The target was a SAM domain-containing protein from Platyhelminthes.

Target sequence: MTAKKNRHVLNWTPEDVVKWLHKYASPVGAKYSELFETNRISGMCLRLMTDEWLLRLGVVNQNDRSALMSHIYRMRLKYDSSDLSDMLKNN

Starting nanobody, numbered sequentially along its chain: QWQLVESGGGLVQAGGSLRLSCTASGFTHDGWFPGWYRQTAGNEREWVAFIWTTDFLPYADSVKGRFTISRDNAKNTVYLQMNSLKPEDTAVYYCAAFLHVSGWKSWGQGTPVTVSS

The predicted pose of the binder on its target:
Amino acid sequence: MTAKKNRHVLNWTPEDVVKWLHKYASPVGAKYSELFETNRISGMCLRLMTDEWLLRLGVVNQNDRSALMSHIYRMRLKYDSSDLSDMLKNN
Amino acid sequence: QWQLVESGGGLVQAGGSLRLSCTASGFTHDGWFPGWYRQTAGNEREWVAFIWTTDFLPYADSVKGRFTISRDNAKNTVYLQMNSLKPEDTAVYYCAAFLHVSGWKSWGQGTPVTVSS
């Protein structure tokens, strides 16, 4: 039912980011999903997210920022590794 | 590499206005996130305004309501309209940008703004 779409994070819409927050970054992701939705945070923005910009977005709790950043870093490693593999195959 | 070139700085009386421009040259793709920082002597650069999304354009509290950031994608240019300027706005203003594919943050050389009382 909630079948995973194999879209690269750079192509994620704000809706995709909210789904990711609920499914893969919970419970902290669900706590802040409305904040991300309201500010239209896309995958491109998520790819560049930092602790500093999470604070400015409105995630004022330091432990929550650390938890979110851990999920974000794990997601980045997944997609950065995939990008490198694709580049090596095509060259 | 990307080059960011600021312009529009200068000397202005308090209560006046300036419009800063920053043009990206060399290489441009969709997915750059531009903004402005400023720096006074002896201090770290401080964030002024950024464009992350159409609905996330954060401004520093000290400039809210007076400064407006905008962009012209056809010209690869970001603007900072600064109204109701105060002597405290005196600083070197730097254009900055993140590139989505590399996560790199680039800076321009800065454009000085002096607001006299």

All structures and binding outcomes described here were computed predictions, not measurements.

Round 1 made two changes to the nanobody, F50→L in CDR2 and H100→F in CDR3, and together they were expected to hurt binding. F50 had rested against the target's W53, and H100 against its L10 and M44. The variant could not be placed reliably on the target, so its contacts were unknown and neither change could be blamed alone. The starting sequence remained the working design.

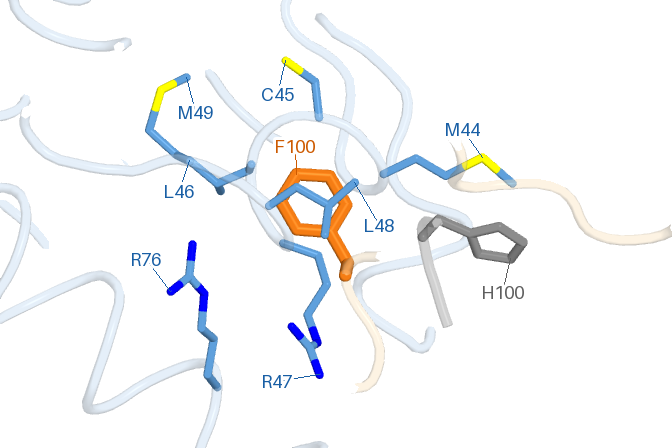
H100→F laid onto the earlier pose near target M44, R47 and L48, with the old side chain gray, the new one orange and target residues blue. Throughout, dashed lines are the polar contacts of just the one model drawn; the description keeps to bonds found in a majority of the models.

In round 2, the CDR2 change W52→T was expected to hurt. The tryptophan had lain against C45, L48 and W53, a largely nonpolar patch on the target's helices. No dependable pose emerged with threonine, whose small, partly polar side chain probably could not cover the same surface.

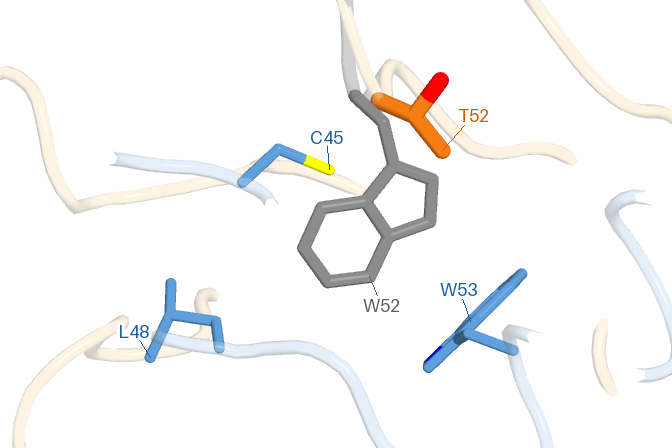
W52→T overlaid on the earlier pose, with target C45, L48 and W53.

Round 3 tried D55→G, also in CDR2, and it was expected to hurt badly. The aspartate had leaned on the target's N39 and R40, and without it the nanobody's position became uncertain. Glycine removes the side chain and frees the backbone, so lost contact, a looser loop or both may have been responsible.

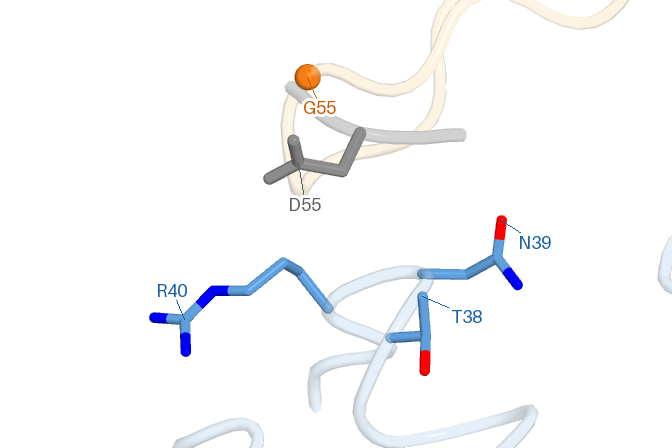
D55→G superimposed on the earlier pose beside target T38, N39 and R40.

Round 4 paired T53→S with F56→Y in CDR2, a combination expected to hurt. The binder's T53 had hydrogen-bonded to the backbone of target N39 while touching R40 and I41. F56 had nestled among the target's N39, I41, R56 and L57. Serine drops a methyl group and tyrosine adds a hydroxyl, and either might have disturbed a close fit, but there was no trustworthy structure to show how.

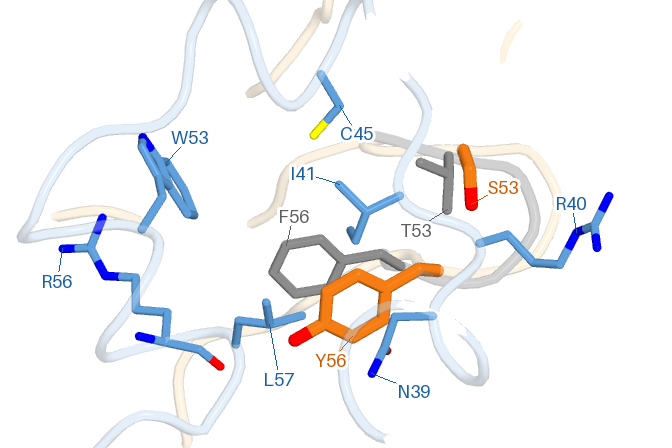
F56→Y and T53→S laid onto the earlier pose, near target N39, R40, I41, R56 and L57.

W52→M and H100→W came together in round 5 and were expected to hurt. Methionine put a flexible chain where a flat ring had met target C45, L48 and W53, while tryptophan enlarged the residue beside target L10 and M44. Both new side chains are hydrophobic, which suggested that this property alone was insufficient. The binding mode was unresolved, as was each change's share of the loss.

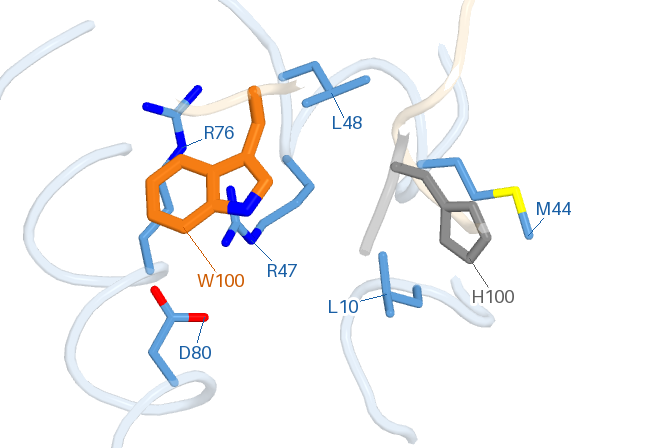
H100→W overlaid on the earlier pose among target L10, M44, R47 and L48.

Round 6 tested T53→F alone, and it was expected to hurt. Phenylalanine has no hydroxyl with which to keep threonine's hydrogen bond to the backbone of target N39, and its ring needs more room beside R40 and I41. Either could have mattered, although the prediction settled on no clear arrangement.

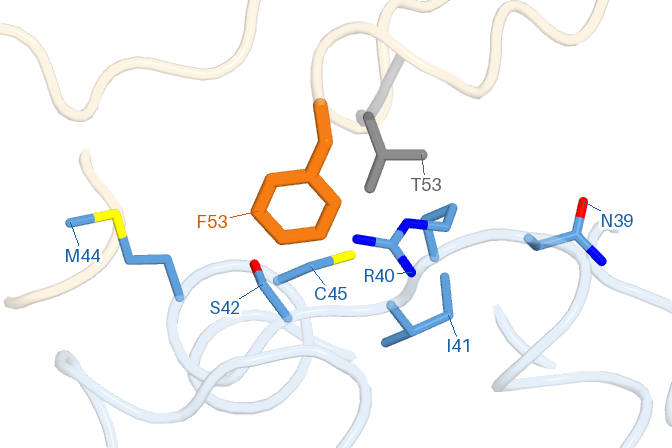
T53→F superimposed on the earlier pose, next to target N39, R40 and I41.

Round 7 combined F50→M and T53→V, which were expected to hurt. Valine has nearly the shape of threonine, but its side chain cannot hydrogen-bond to target N39. Methionine, meanwhile, removed the ring that had met target W53. With both changes present and the variant's placement in doubt, the value of the hydrogen bond was not isolated.

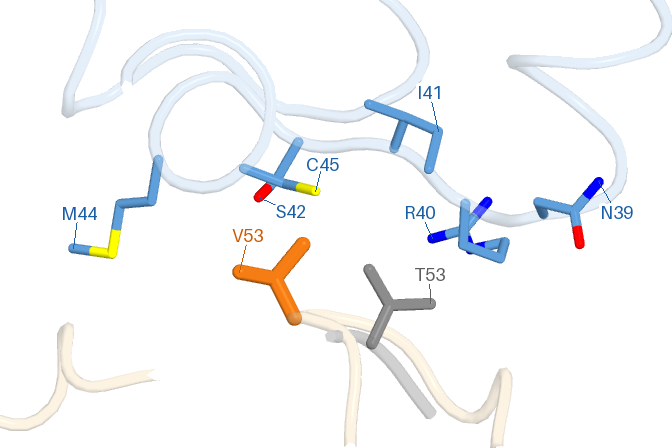
T53→V laid onto the earlier pose alongside target N39, R40 and I41.

In round 8, T53→L was expected to hurt severely, and no reliable complex was obtained. Like phenylalanine and valine, leucine offered only hydrocarbon where threonine had bonded to the target's N39 backbone, consistent with a site that preferred a small polar group. The contacts did not explain why leucine fared worse than the larger phenylalanine. The working design was still the starting sequence.

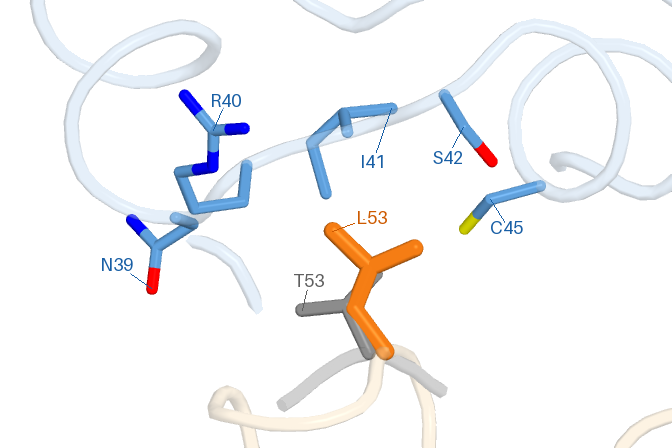
T53→L overlaid on the earlier pose, with target N39, R40, I41, S42 and C45.

Round 9 introduced D55→E in CDR2 and G103→R in CDR3, and the pair was expected to help greatly. E55 met the same target residues as the aspartate, N39 and R40, using a longer acidic side chain. G103 had only grazed target L48, whereas R103 formed a salt bridge with target D80, despite lying near the positive charge of target R47. The new bridge was a plausible source of the gain, but glutamate's extra reach might also have contributed, and neither change was made alone. Both entered the working design.

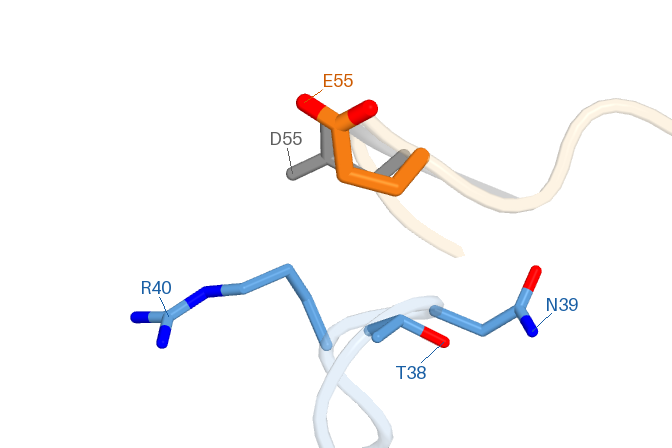
D55→E beside target T38, N39 and R40.

Round 10 made the change W52→F in this new working design, and it was expected to hurt. Phenylalanine kept the contacts with target C45 and W53 but no longer reached L48. Elsewhere, the binder's F56 lost touch with target N39, and its D61 gained a salt bridge to target R56. The smaller ring seemed to cover the patch less well, and the added bridge apparently did not make up the difference. W52 was retained.

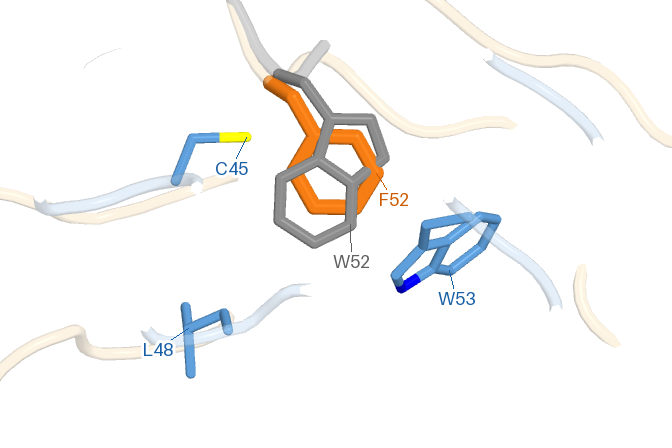
W52→F with target C45, L48 and W53.

In round 11, W52→T together with H100→D was expected to hurt a great deal. The binder's W52 had covered target C45, L48 and W53. In the working design, H100 had touched target L10 and M44 and made a backbone hydrogen bond with R47. The variant's own contacts could not be established. Threonine had already been unfavorable alone, and a negative charge beside nonpolar residues may have added to the cost.

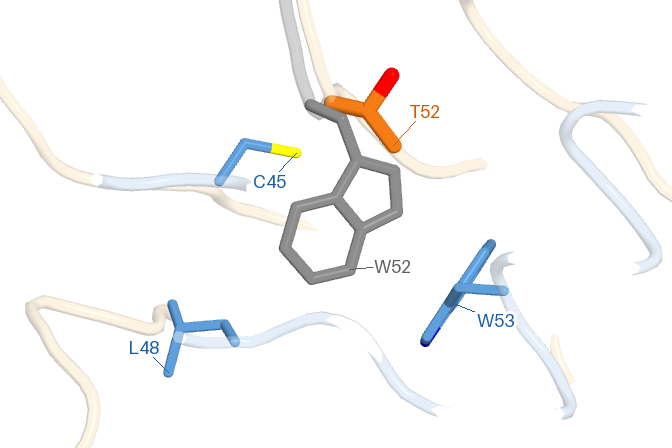
W52→T superimposed on the earlier pose against target C45, L48 and W53.

The single change in round 12, H100→V, was expected to help. Valine gave up histidine's contact with target L10 and the backbone hydrogen bond with R47, kept M44 and picked up L48. A compact, branched hydrocarbon probably suited the methionine and leucine surface better than a polar ring did. Losing a hydrogen bond was thus compatible with a better prediction, and V100 joined E55 and R103 in the working design.

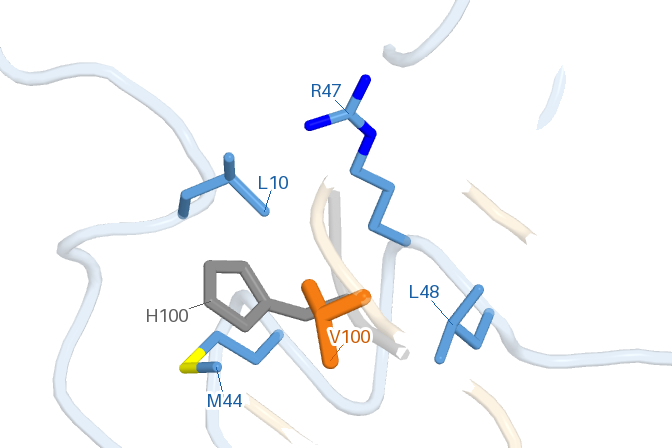
H100→V among target L10, M44, R47 and L48.

Round 13 brought F56→V and P58→F into CDR2, and they were expected to hurt sharply. Valine shortened the side chain that had spanned target N39, I41, R56 and L57. Phenylalanine replaced a proline that had sat against target W53 and may have stiffened the binder's backbone. The resulting pose was too uncertain to interpret, and the effect of replacing proline could not be separated out.

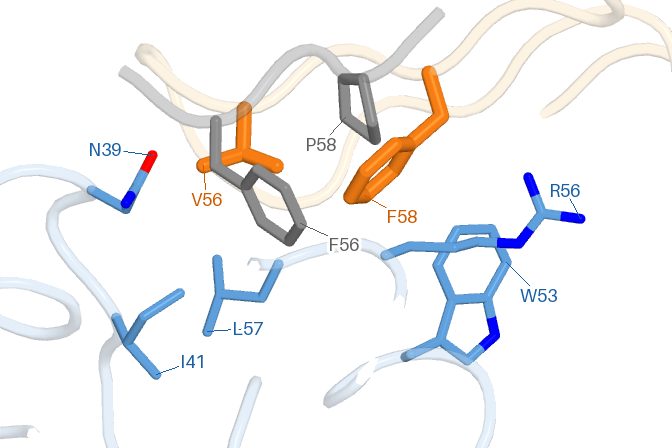
F56→V and P58→F with target N39, I41, W53, R56 and L57.

In round 14, F50→I was expected to make little difference. Isoleucine touched target W53 just as phenylalanine had, although the binder's F56 lost contact with target I41 and its V100 with target L48. An aromatic ring therefore appeared dispensable at position 50, at least when this branched nonpolar residue stood in for it. With no clear gain, the working design kept F50.

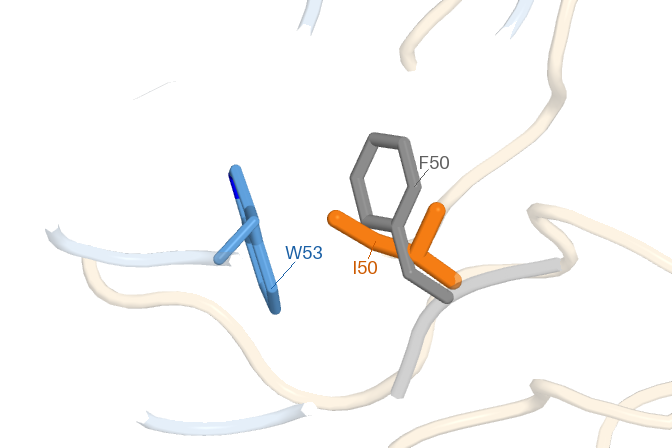
F50→I next to target W53.

Round 15 combined F50→W with T53→Y, and the two were expected to hurt considerably. Both added bulk, the first beside target W53 and the second beside target N39, R40 and I41. Tyrosine has a hydroxyl, but carries it so far out that it probably could not reproduce threonine's hydrogen bond. That reading fitted the earlier changes at binder position 53, though no credible pose supported it and the tryptophan might have shared the blame.

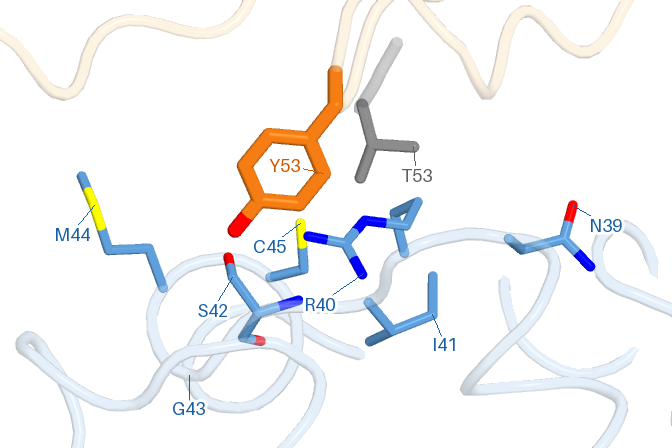
T53→Y laid onto the earlier pose along target residues N39 to C45.

Round 16 tested F56→V by itself, and it was expected to hurt heavily. The ring had reached the nonpolar I41 and L57 of the target as well as N39 and R56. Valine was presumably too short to fill that space, and the nanobody no longer had a well-defined position. This change alone was enough for a loss as large in kind as that of round 13, which left the importance of P58 open.

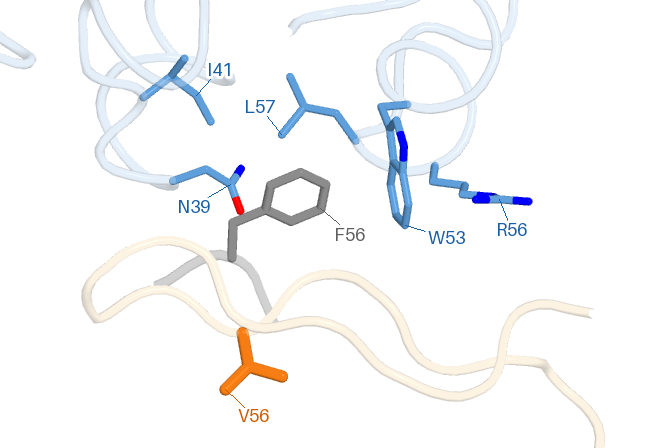
F56→V overlaid on the earlier pose, surrounded by target N39, I41, W53, R56 and L57.

E55→G, in round 17, was expected to hurt greatly. It removed the side chain that had lain along target N39 and R40, and left the complex poorly determined. Glycine had now been very costly in place of either aspartate or glutamate, even with R103 and V100 present. The position appeared to need a side chain, though contact, loop stiffness and attraction to the positive R40 could not be told apart.

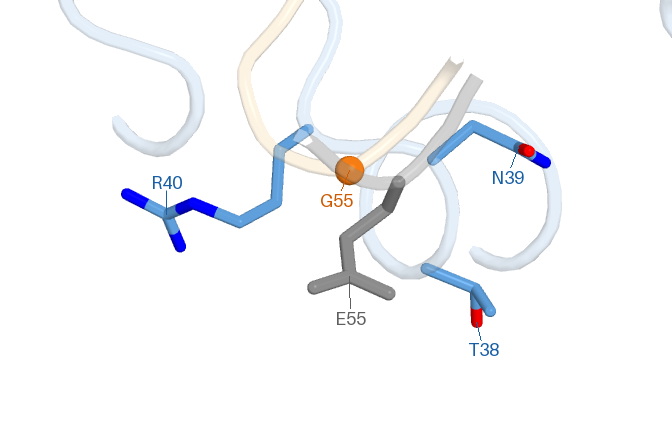
E55→G near target T38, N39 and R40.

Round 18 joined D30→S in CDR1 to W52→T in CDR2, a pairing expected to hurt badly. The binder's D30 had made no consistent contact with the target, whereas its W52 had pressed against target L48 and W53. No firm placement was found for the variant. Loss of the tryptophan was the likelier cause, given round 2, but an indirect effect of the serine could not be excluded.

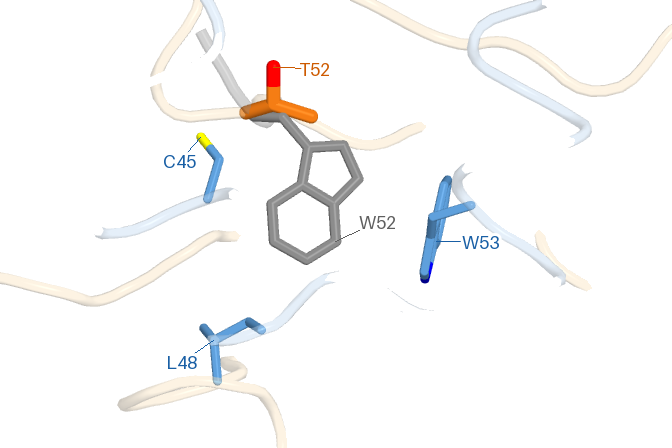
W52→T laid onto the earlier pose, facing target C45, L48 and W53.

The best design overall was the working design from round 12, which carried D55→E, H100→V and G103→R. Its interface was modelled with confidence, and it was predicted to bind far better than the starting nanobody.

Final sequence: QWQLVESGGGLVQAGGSLRLSCTASGFTHDGWFPGWYRQTAGNEREWVAFIWTTEFLPYADSVKGRFTISRDNAKNTVYLQMNSLKPEDTAVYYCAAFLVVSRWKSWGQGTPVTVSS

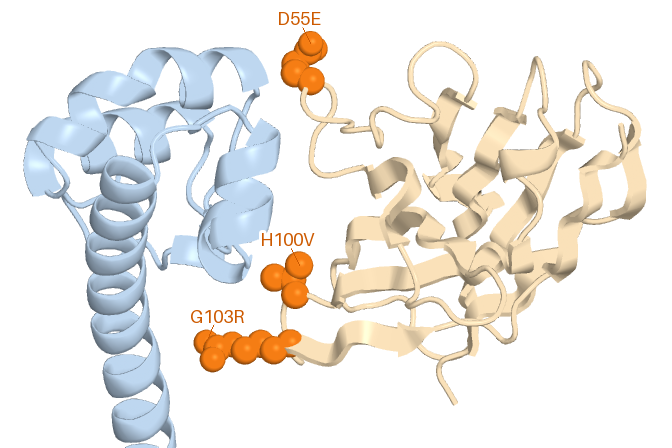
The whole final complex, with the target pale blue, the binder pale orange and the changed side chains E55, V100 and R103 as orange spheres.

Taken together, the predictions favored a binder that covered the target's nonpolar helical surface, with CDR2 carrying much of the interface. They preferred tryptophan at binder position 52, against target L48 and W53, and phenylalanine at 56, against I41 and L57. Beside target N39 and R40, they favored threonine at 53, with its hydrogen bond to the target backbone, and an acidic side chain over glycine at 55. Position 50 accepted phenylalanine or isoleucine. In CDR3, they favored a compact valine at 100, against target M44 and L48, and an arginine at 103 within reach of target D80, although that change was only introduced alongside E55. The binder's F33, W47 and P58 also lined the interface, but none was varied alone.

The changes to avoid, by these predictions, were smaller side chains at 52 or 56, bulky nonpolar ones at 53, and glycine at 55. Large aromatic rings or aspartate at 100 also appeared only in poorer designs, but always with a second change, so the case against them was weaker.